# Designing a minibinder for a Blautia DUF3783 protein

The target is a DUF3783 domain-containing protein from Blautia.

Target sequence: MIRRPNILYYNNGQTEKGKVLEKAARRMGFDFSPILPQNVLQTVGYLAKIKGFPPRKISMLENLPSIPVDVMVMCNFTDDNLNHLLRMMKNGELPSVALKAVLTSQNCFWTFAHLVKELEEEHRDFMDREEEK

Starting binder sequence: SPMSRRSLEAFLDWAKDADPEILKVMLEMIAKEGVLDEENKRKILEVMKGFPPEIAEVARKVLSQ

Backbone model:
Amino acid sequence: MIRRPNILYYNNGQTEKGKVLEKAARRMGFDFSPILPQNVLQTVGYLAKIKGFPPRKISMLENLPSIPVDVMVMCNFTDDNLNHLLRMMKNGELPSVALKAVLTSQNCFWTFAHLVKELEEEHRDFMDREEEK
Amino acid sequence: SPMSRRSLEAFLDWAKDADPEILKVMLEMIAKEGVLDEENKRKILEVMKGFPPEIAEVARKVLSQ
Repeated sequence: MIRRPNILYYNNGQTEKGKVLEKAARRMGFDFSPILPQNVLQTVGYLAKIKGFPPRKISMLENLPSIPVDVMVMCNFTDDNLNHLLRMMKNGELPSVALKAVLTSQNCFWTFAHLVKELEEEHRDFMDREEEK
Repeated sequence: SPMSRRSLEAFLDWAKDADPEILKVMLEMIAKEGVLDEENKRKILEVMKGFPPEIAEVARKVLSQ
């Protein structure tokens, strides 16, 4: 299967914002994949449907962390895809998303919950810094 | 730049249940990207001694090259 640009989105109850983002993503030719609250302990690679990432077996001893904001993970994006999306958010044509990350060869092994913790701890990827400029 | 401690820990957590054929592919990818310094390679091999033998053998073969 050809890997298309794909947005993973955890809406944190912002259902209407998620509908707006999904409609826009599909219009731009991106796939859109909701991240459900019960799946936040899965790897980003699994959520992105990358071959070789089976679902993790979640122990009854593992707690689902609270994630207090919405989160977007951009997968298979070109620089042009990314710049276009970020410009639309900056111009107010799309709602902004609290935390944003790009899928990498390293963070694909992280659980989504862990990725969010890293983003909250101010060690964000390039895209958050570029957006603020 | 080398994999961070947290990235290495996430990789090892994924690897403990991985299909050996897929582990080989992923480990070769990471090695080719140059993100595994000698310290990270030693840590992978040490931790994987506690994994099923077929997993540990894959790591030894890939990282010895």

All structures and shifts in binding here are computed predictions, not measurements.

## Step 1. I30L

What happens when I30, in the binder's second helix, becomes leucine?

The change is predicted to be strongly advantageous and is carried forward. I30 rests against target F109, whereas L30 lies against target S105. The two side chains are equally large and nonpolar, but leucine branches farther from the backbone, which may suit both the helix and this patch of the target.

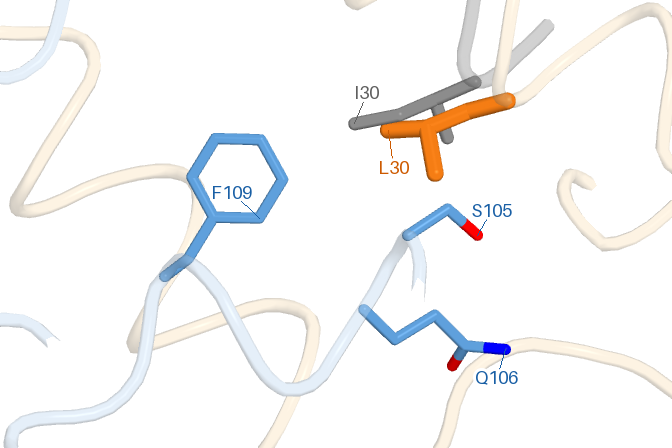
I30L beside target S105, Q106 and F109, with the old side chain gray, the new one orange and target residues blue. The close-ups each come from a single predicted structure, whose polar contacts are dashed; a bond that most other predictions lack is treated as absent in the text.

## Step 2. M29I

How does the design respond to M29I, one position earlier in that helix?

The model rates it advantageous, so I29 joins L30. M29 sits against target S105, while the shorter isoleucine only grazes it. Reduced contact does not explain the gain, though a less flexible side chain might help here.

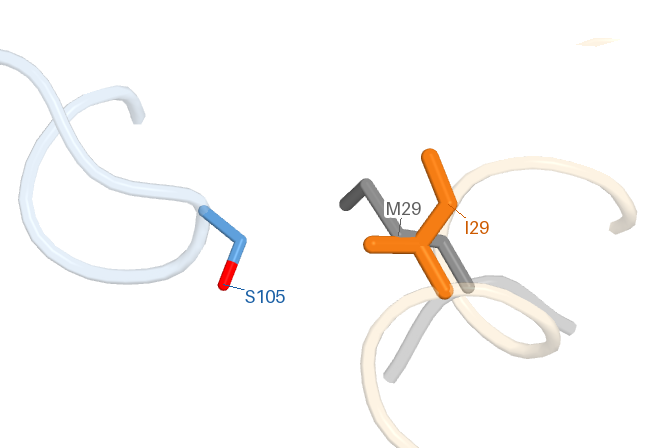
M29I near target S105.

## Step 3. R6K, S7L, A10N, I29Y

What follows from R6K, S7L and A10N in the first helix, together with I29Y?

The set is predicted to be severely damaging and is dropped. In the best design so far, binder R6 and S7 hydrogen-bond to target H114 and W110 respectively, A10 nestles against target F109 and W110, and I29 brushes target S105. The variant cannot be placed reliably on the target. Losing the hydroxyl at 7 or crowding position 10 could be responsible, but neither is tested alone.

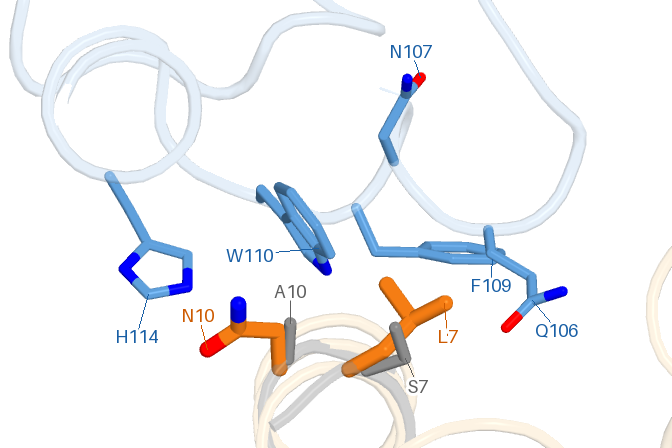
S7L and A10N, overlaid on the earlier design's pose, with target Q106, N107, F109, W110 and H114.

## Step 4. F11V, W14R, I22T, E33H

How do F11V and W14R in the first helix fare with I22T and E33H in the second?

Heavy damage to binding is predicted, and none is kept. Beforehand, binder F11 and W14 both meet target F109, and W14 also touches target F53 and hydrogen-bonds to the backbone of target G52. Binder I22 lies against target K51 and G52, and E33 hydrogen-bonds to target S105. The variant's position is uncertain. Stripping two aromatic rings from an aromatic patch is a plausible cause.

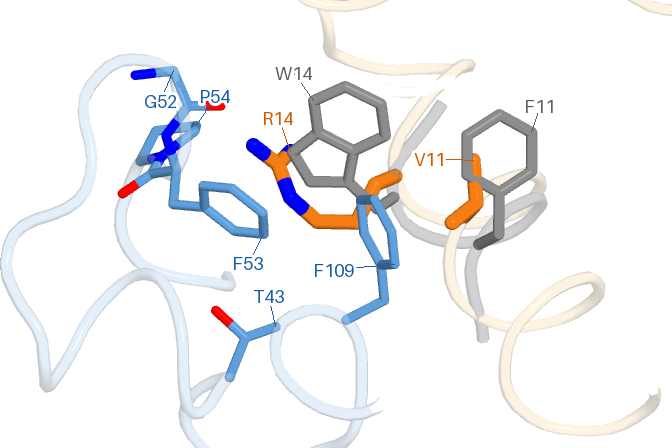
W14R and F11V, superimposed on the earlier design's pose, with target T43, G52, F53, P54 and F109.

## Step 5. M3Y, F11Y, W14M, M26L

What about M3Y in the binder's opening loop, combined with the helical changes F11Y, W14M and M26L?

This combination is expected to be very damaging and is set aside. Binder M3 normally leans on target Q106, while F11, W14 and M26 gather around target F109, the latter two also reaching target F53. No dependable arrangement emerges for the variant. Methionine at 14 offers neither a ring nor a hydrogen-bond donor, which may contribute.

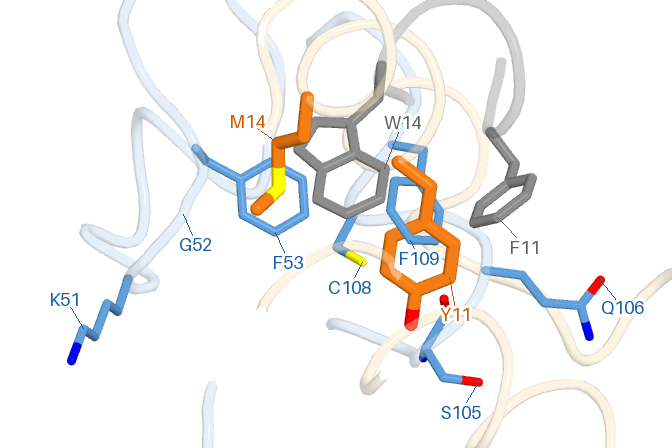
W14M and F11Y, laid over the earlier design's pose, with target K51, G52, F53, S105, Q106, C108 and F109.

## Step 6. R6L, A10F, F11E, W14M

What is the effect of R6L, A10F, F11E and W14M, all along the first helix?

They are predicted to be highly damaging, leaving the best design so far unchanged. The original residues engage target H114, W110, F109, F53 and G52, but the model cannot settle where their replacements sit. Bulk at 10, a charge beside target F109 and the lost hydrogen-bond donors at 6 and 14 are all possible culprits.

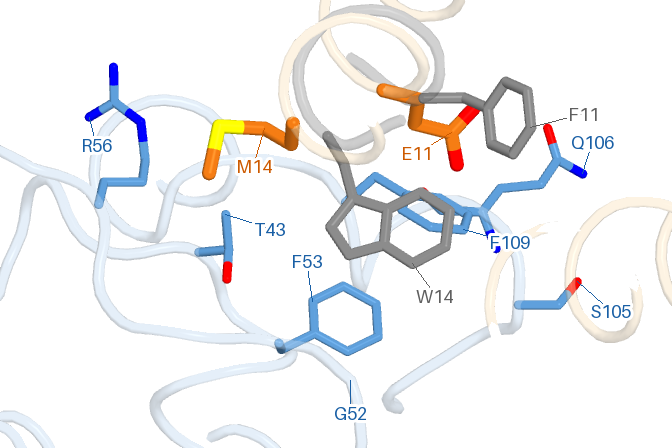
W14M and F11E, overlaid on the earlier design's pose, with target T43, G52, F53, R56, S105, Q106 and F109.

## Step 7. F11Y, E33D

What results when F11Y adds a hydroxyl to the first helix and E33D shortens an acid in the second?

The pair is computed to be strongly damaging and is discarded. Binder Y11 still meets target F109, D33 keeps the hydrogen bond to target S105, and binder V35 gains contact with target Q106. These contacts do not account for the loss, and either change could be at fault.

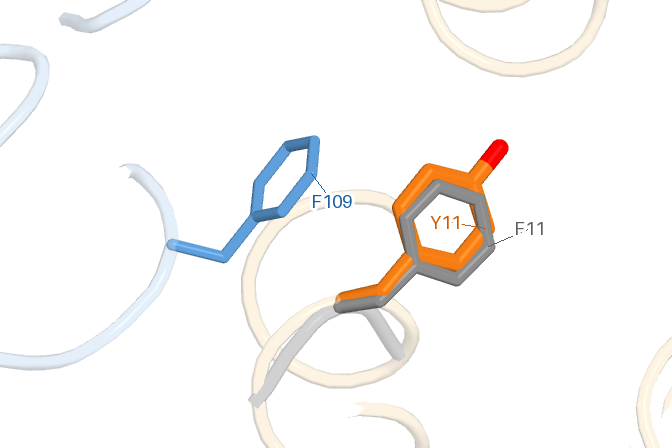
F11Y beside target F109.

## Step 8. P2L, D19E, M26Y, A31V

How do the loop changes P2L and D19E perform with M26Y and A31V in the second helix?

They are predicted to be tolerated, with about the same result, and are not adopted. Binder positions 2, 19 and 31 make no lasting contact with the target before or after. Y26 lies against target F53 and F109 as methionine does, and adds a hydrogen bond to the backbone of target K51. There seems to be room for a ring here, although the set brings no net gain.

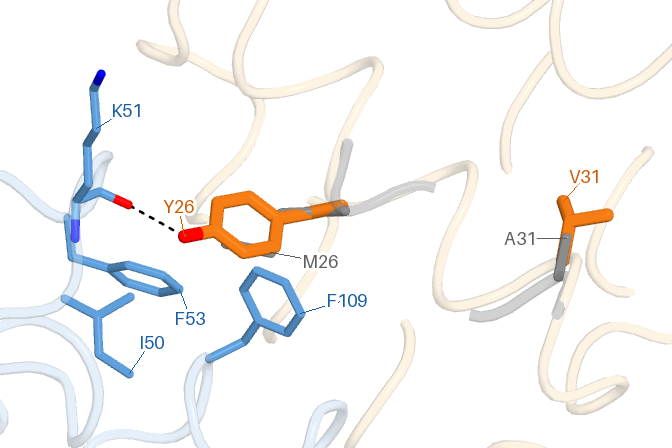
M26Y and A31V with target I50, K51, F53 and F109.

## Step 9. A10S

What does A10S alone do in the first helix?

Serine is predicted to be damaging, so alanine stays. Both residues fit against target F109 and W110. One possible cost is that the hydroxyl becomes partly buried against these rings without gaining a hydrogen bond to the target.

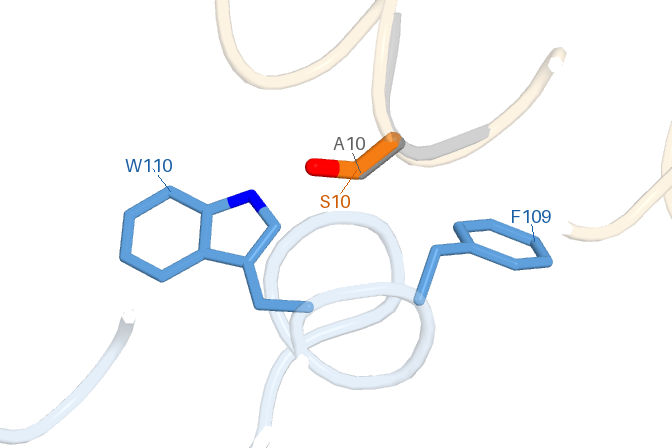
A10S beside target F109 and W110.

## Step 10. M26I

How does the second helix take M26I?

The model finds it severely damaging, and M26 is retained. Methionine reaches target F53 and F109, whereas the isoleucine variant has no trustworthy placement. A shorter side chain that branches next to the backbone may be unable to extend toward those rings.

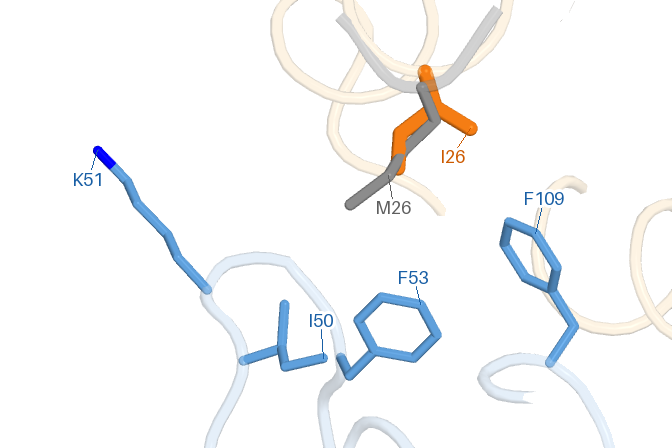
M26I with target I50, K51, F53 and F109.

## Step 11. R6L, M26Q, I29T, E33A

What comes of R6L in the first helix plus M26Q, I29T and E33A in the second?

Together they are expected to be damaging, and they are left behind. Binder L6 loses arginine's hydrogen bond to target H114 and only skims target W110, H114 and E118. A33 likewise loses the bond to target S105, which T29 grazes as I29 does. Q26 keeps target F109 but loses F53, while binder V35 gains target Q106. The missing hydrogen bonds are a reasonable explanation, though not an isolated one.

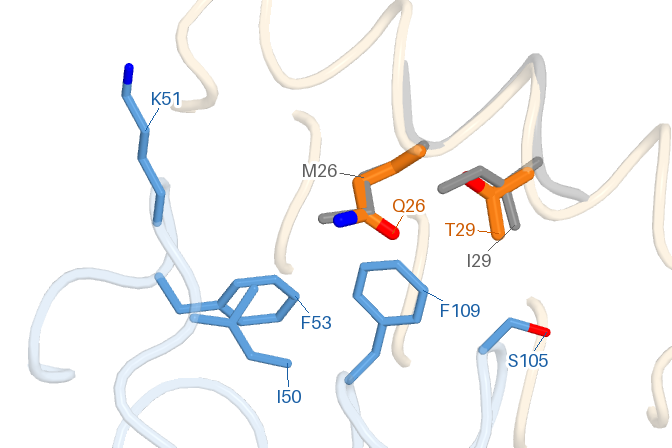
M26Q and I29T with target I50, K51, F53, S105 and F109.

## Step 12. M3L, I29V, L30I, V35A

What if the loops receive M3L and V35A while the second helix receives I29V and L30I?

The prediction is strongly damaging, so the best design so far stands. Binder L3 keeps methionine's contact with target Q106, and positions 29 and 35 still only brush target S105 and Q106 respectively. Position 30 shifts from target S105 back to F109. Undoing step 1 probably matters, but the other changes may share the blame.

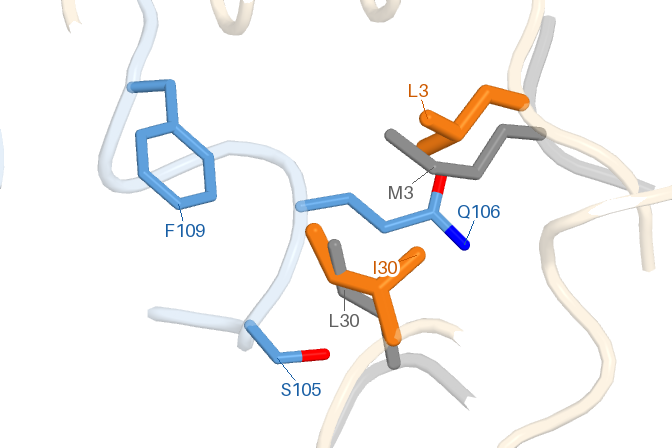
L30I and M3L with target S105, Q106 and F109.

## Step 13. W14Y

What happens when W14Y exchanges one aromatic residue for another in the first helix?

The change is predicted to be very damaging, and tryptophan remains. Y14 preserves both the hydrogen bond to the backbone of target G52 and the contacts with target F53 and F109, so the partners alone do not explain it. Tryptophan's broader ring system may cover the patch better or present its donor at a better angle.

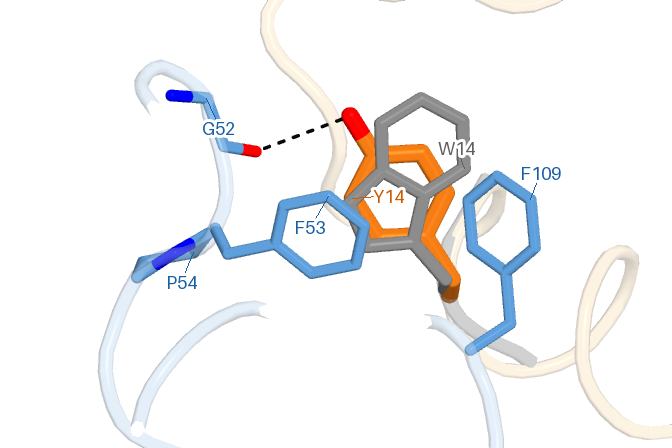
W14Y with target G52, F53, P54 and F109.

## Step 14. P2L, S7T

How does P2L in the opening loop fare with S7T in the first helix?

The pair is predicted to be advantageous, and both are carried forward. Neither residue at position 2 touches the target consistently. Binder T7 keeps serine's hydrogen bond to target W110 and also settles against target Q106, as does binder V35. Threonine's extra methyl group is a likely contributor, although the two changes are not separated.

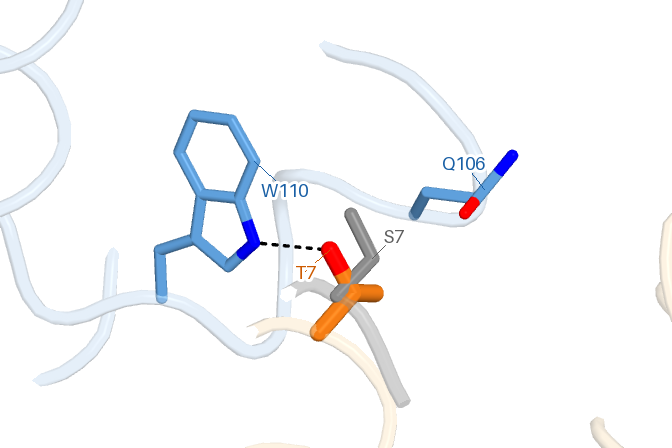
S7T beside target Q106 and W110.

## Step 15. I29M

With L2 and T7 in place, what does I29M do in the second helix?

Restoring methionine is computed to be highly damaging, so I29 stays. M29 makes fuller contact with target S105, and binder R6 gains a hydrogen bond to target H114. The contacts leave the loss unexplained, but it agrees with step 2: more contact at this position need not mean better predicted binding.

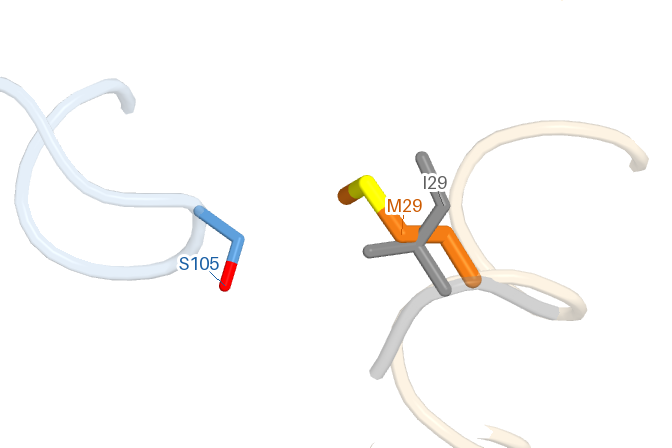
I29M near target S105.

## Step 16. T7V, D13S

What follows from T7V and D13S in the first helix?

They are predicted to be severely damaging, and neither is kept. Binder T7 touches target Q106 and hydrogen-bonds to target W110, while D13 forms a salt bridge with target R56. The variant cannot be positioned with confidence. Valine resembles threonine in shape but lacks its hydroxyl, and serine lacks aspartate's charge, so either loss could matter.

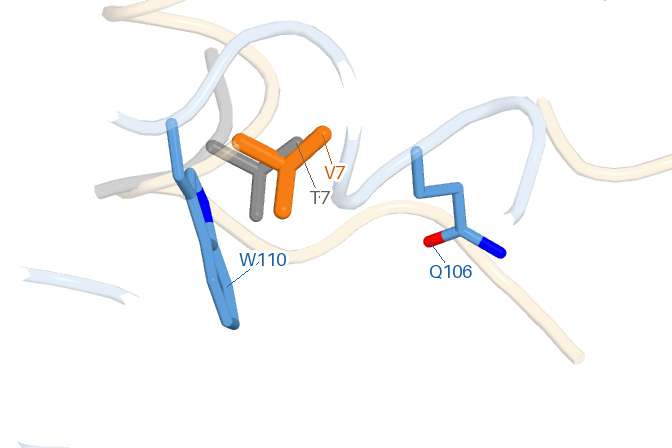
T7V beside target Q106 and W110.

## Step 17. A10S, D13E, I22A, M26Q

How do A10S and D13E in the first helix combine with I22A and M26Q in the second?

The combination is predicted to be advantageous, and all are adopted. Binder S10 still meets target F109 and W110, and Q26 keeps methionine's contacts with target F53 and F109. E13 gives up the salt bridge to target R56, and A22 retains target G52 but loses K51. Elsewhere, binder R6 gains a hydrogen bond to target H114, and L30 gains contact with target F109.

A small resettling of the binder might explain why A10S, damaging alone, is accommodated here. No single change can take the credit. Since the salt bridge appears dispensable, the lost hydroxyl becomes the likelier problem in step 16.

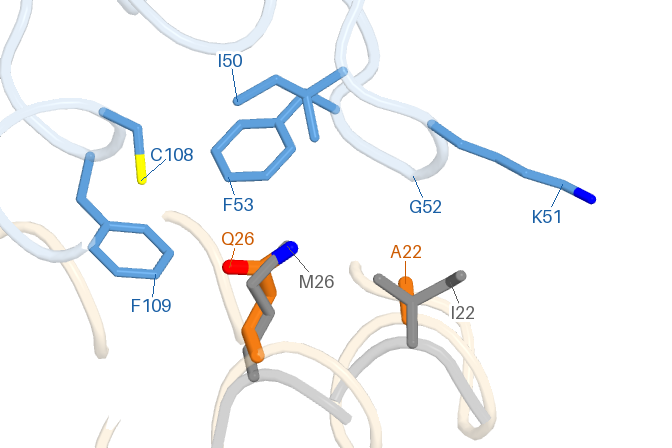
M26Q and I22A with target I50, K51, G52, F53, C108 and F109.

## Step 18. F11L

What is the effect of F11L in the first helix?

Leucine is predicted to be tolerated, making essentially no difference, so F11 stays. Both side chains rest against target F109, suggesting that nonpolar bulk matters more here than an aromatic ring.

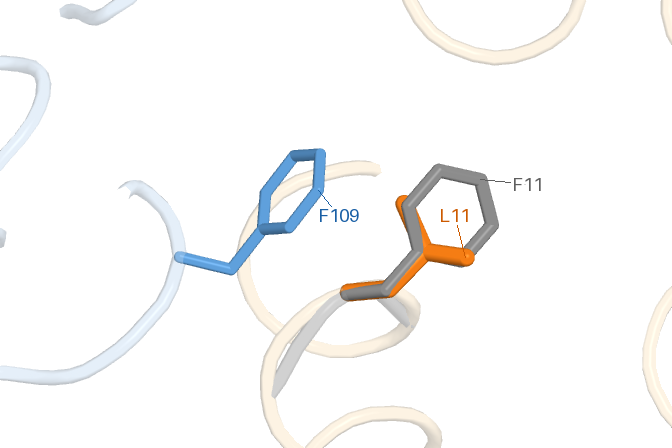
F11L beside target F109.

## The final design

The best design overall comes from step 17 and is predicted to bind far better than the start. It carries P2L, S7T, A10S, D13E, I22A, M26Q, M29I and I30L.

Final binder sequence: SLMSRRTLESFLEWAKDADPEALKVQLEILAKEGVLDEENKRKILEVMKGFPPEIAEVARKVLSQ

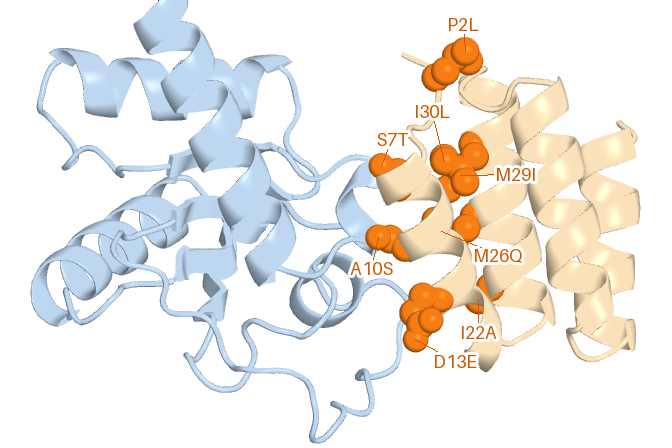
The whole final complex, with the target pale blue, the binder pale orange and side chains that differ from the start as orange spheres.

## What this target wants

The predictions favor a binder that surrounds target F109 and its neighbor F53. They prefer tryptophan at binder position 14, touching both rings and bonding to the backbone of target G52, with nonpolar phenylalanine or leucine at 11. Position 26 accommodates methionine and, alongside other changes, glutamine or tyrosine. Position 10 appears best kept small, with serine depending on context.

Around this core, the favored designs have binder R6, T7 and E33 hydrogen-bonding to target H114, W110 and S105 respectively, although the evidence for each comes from combined changes. Near target S105, leucine is favored at 30 and isoleucine at 29.

The predictions argue against tyrosine at 14, isoleucine at 26 or 30, and methionine at 29. Less directly, they discourage bulk at 10, polar groups at 11 and removal of the hydrogen-bonding groups at 6, 7 and 33.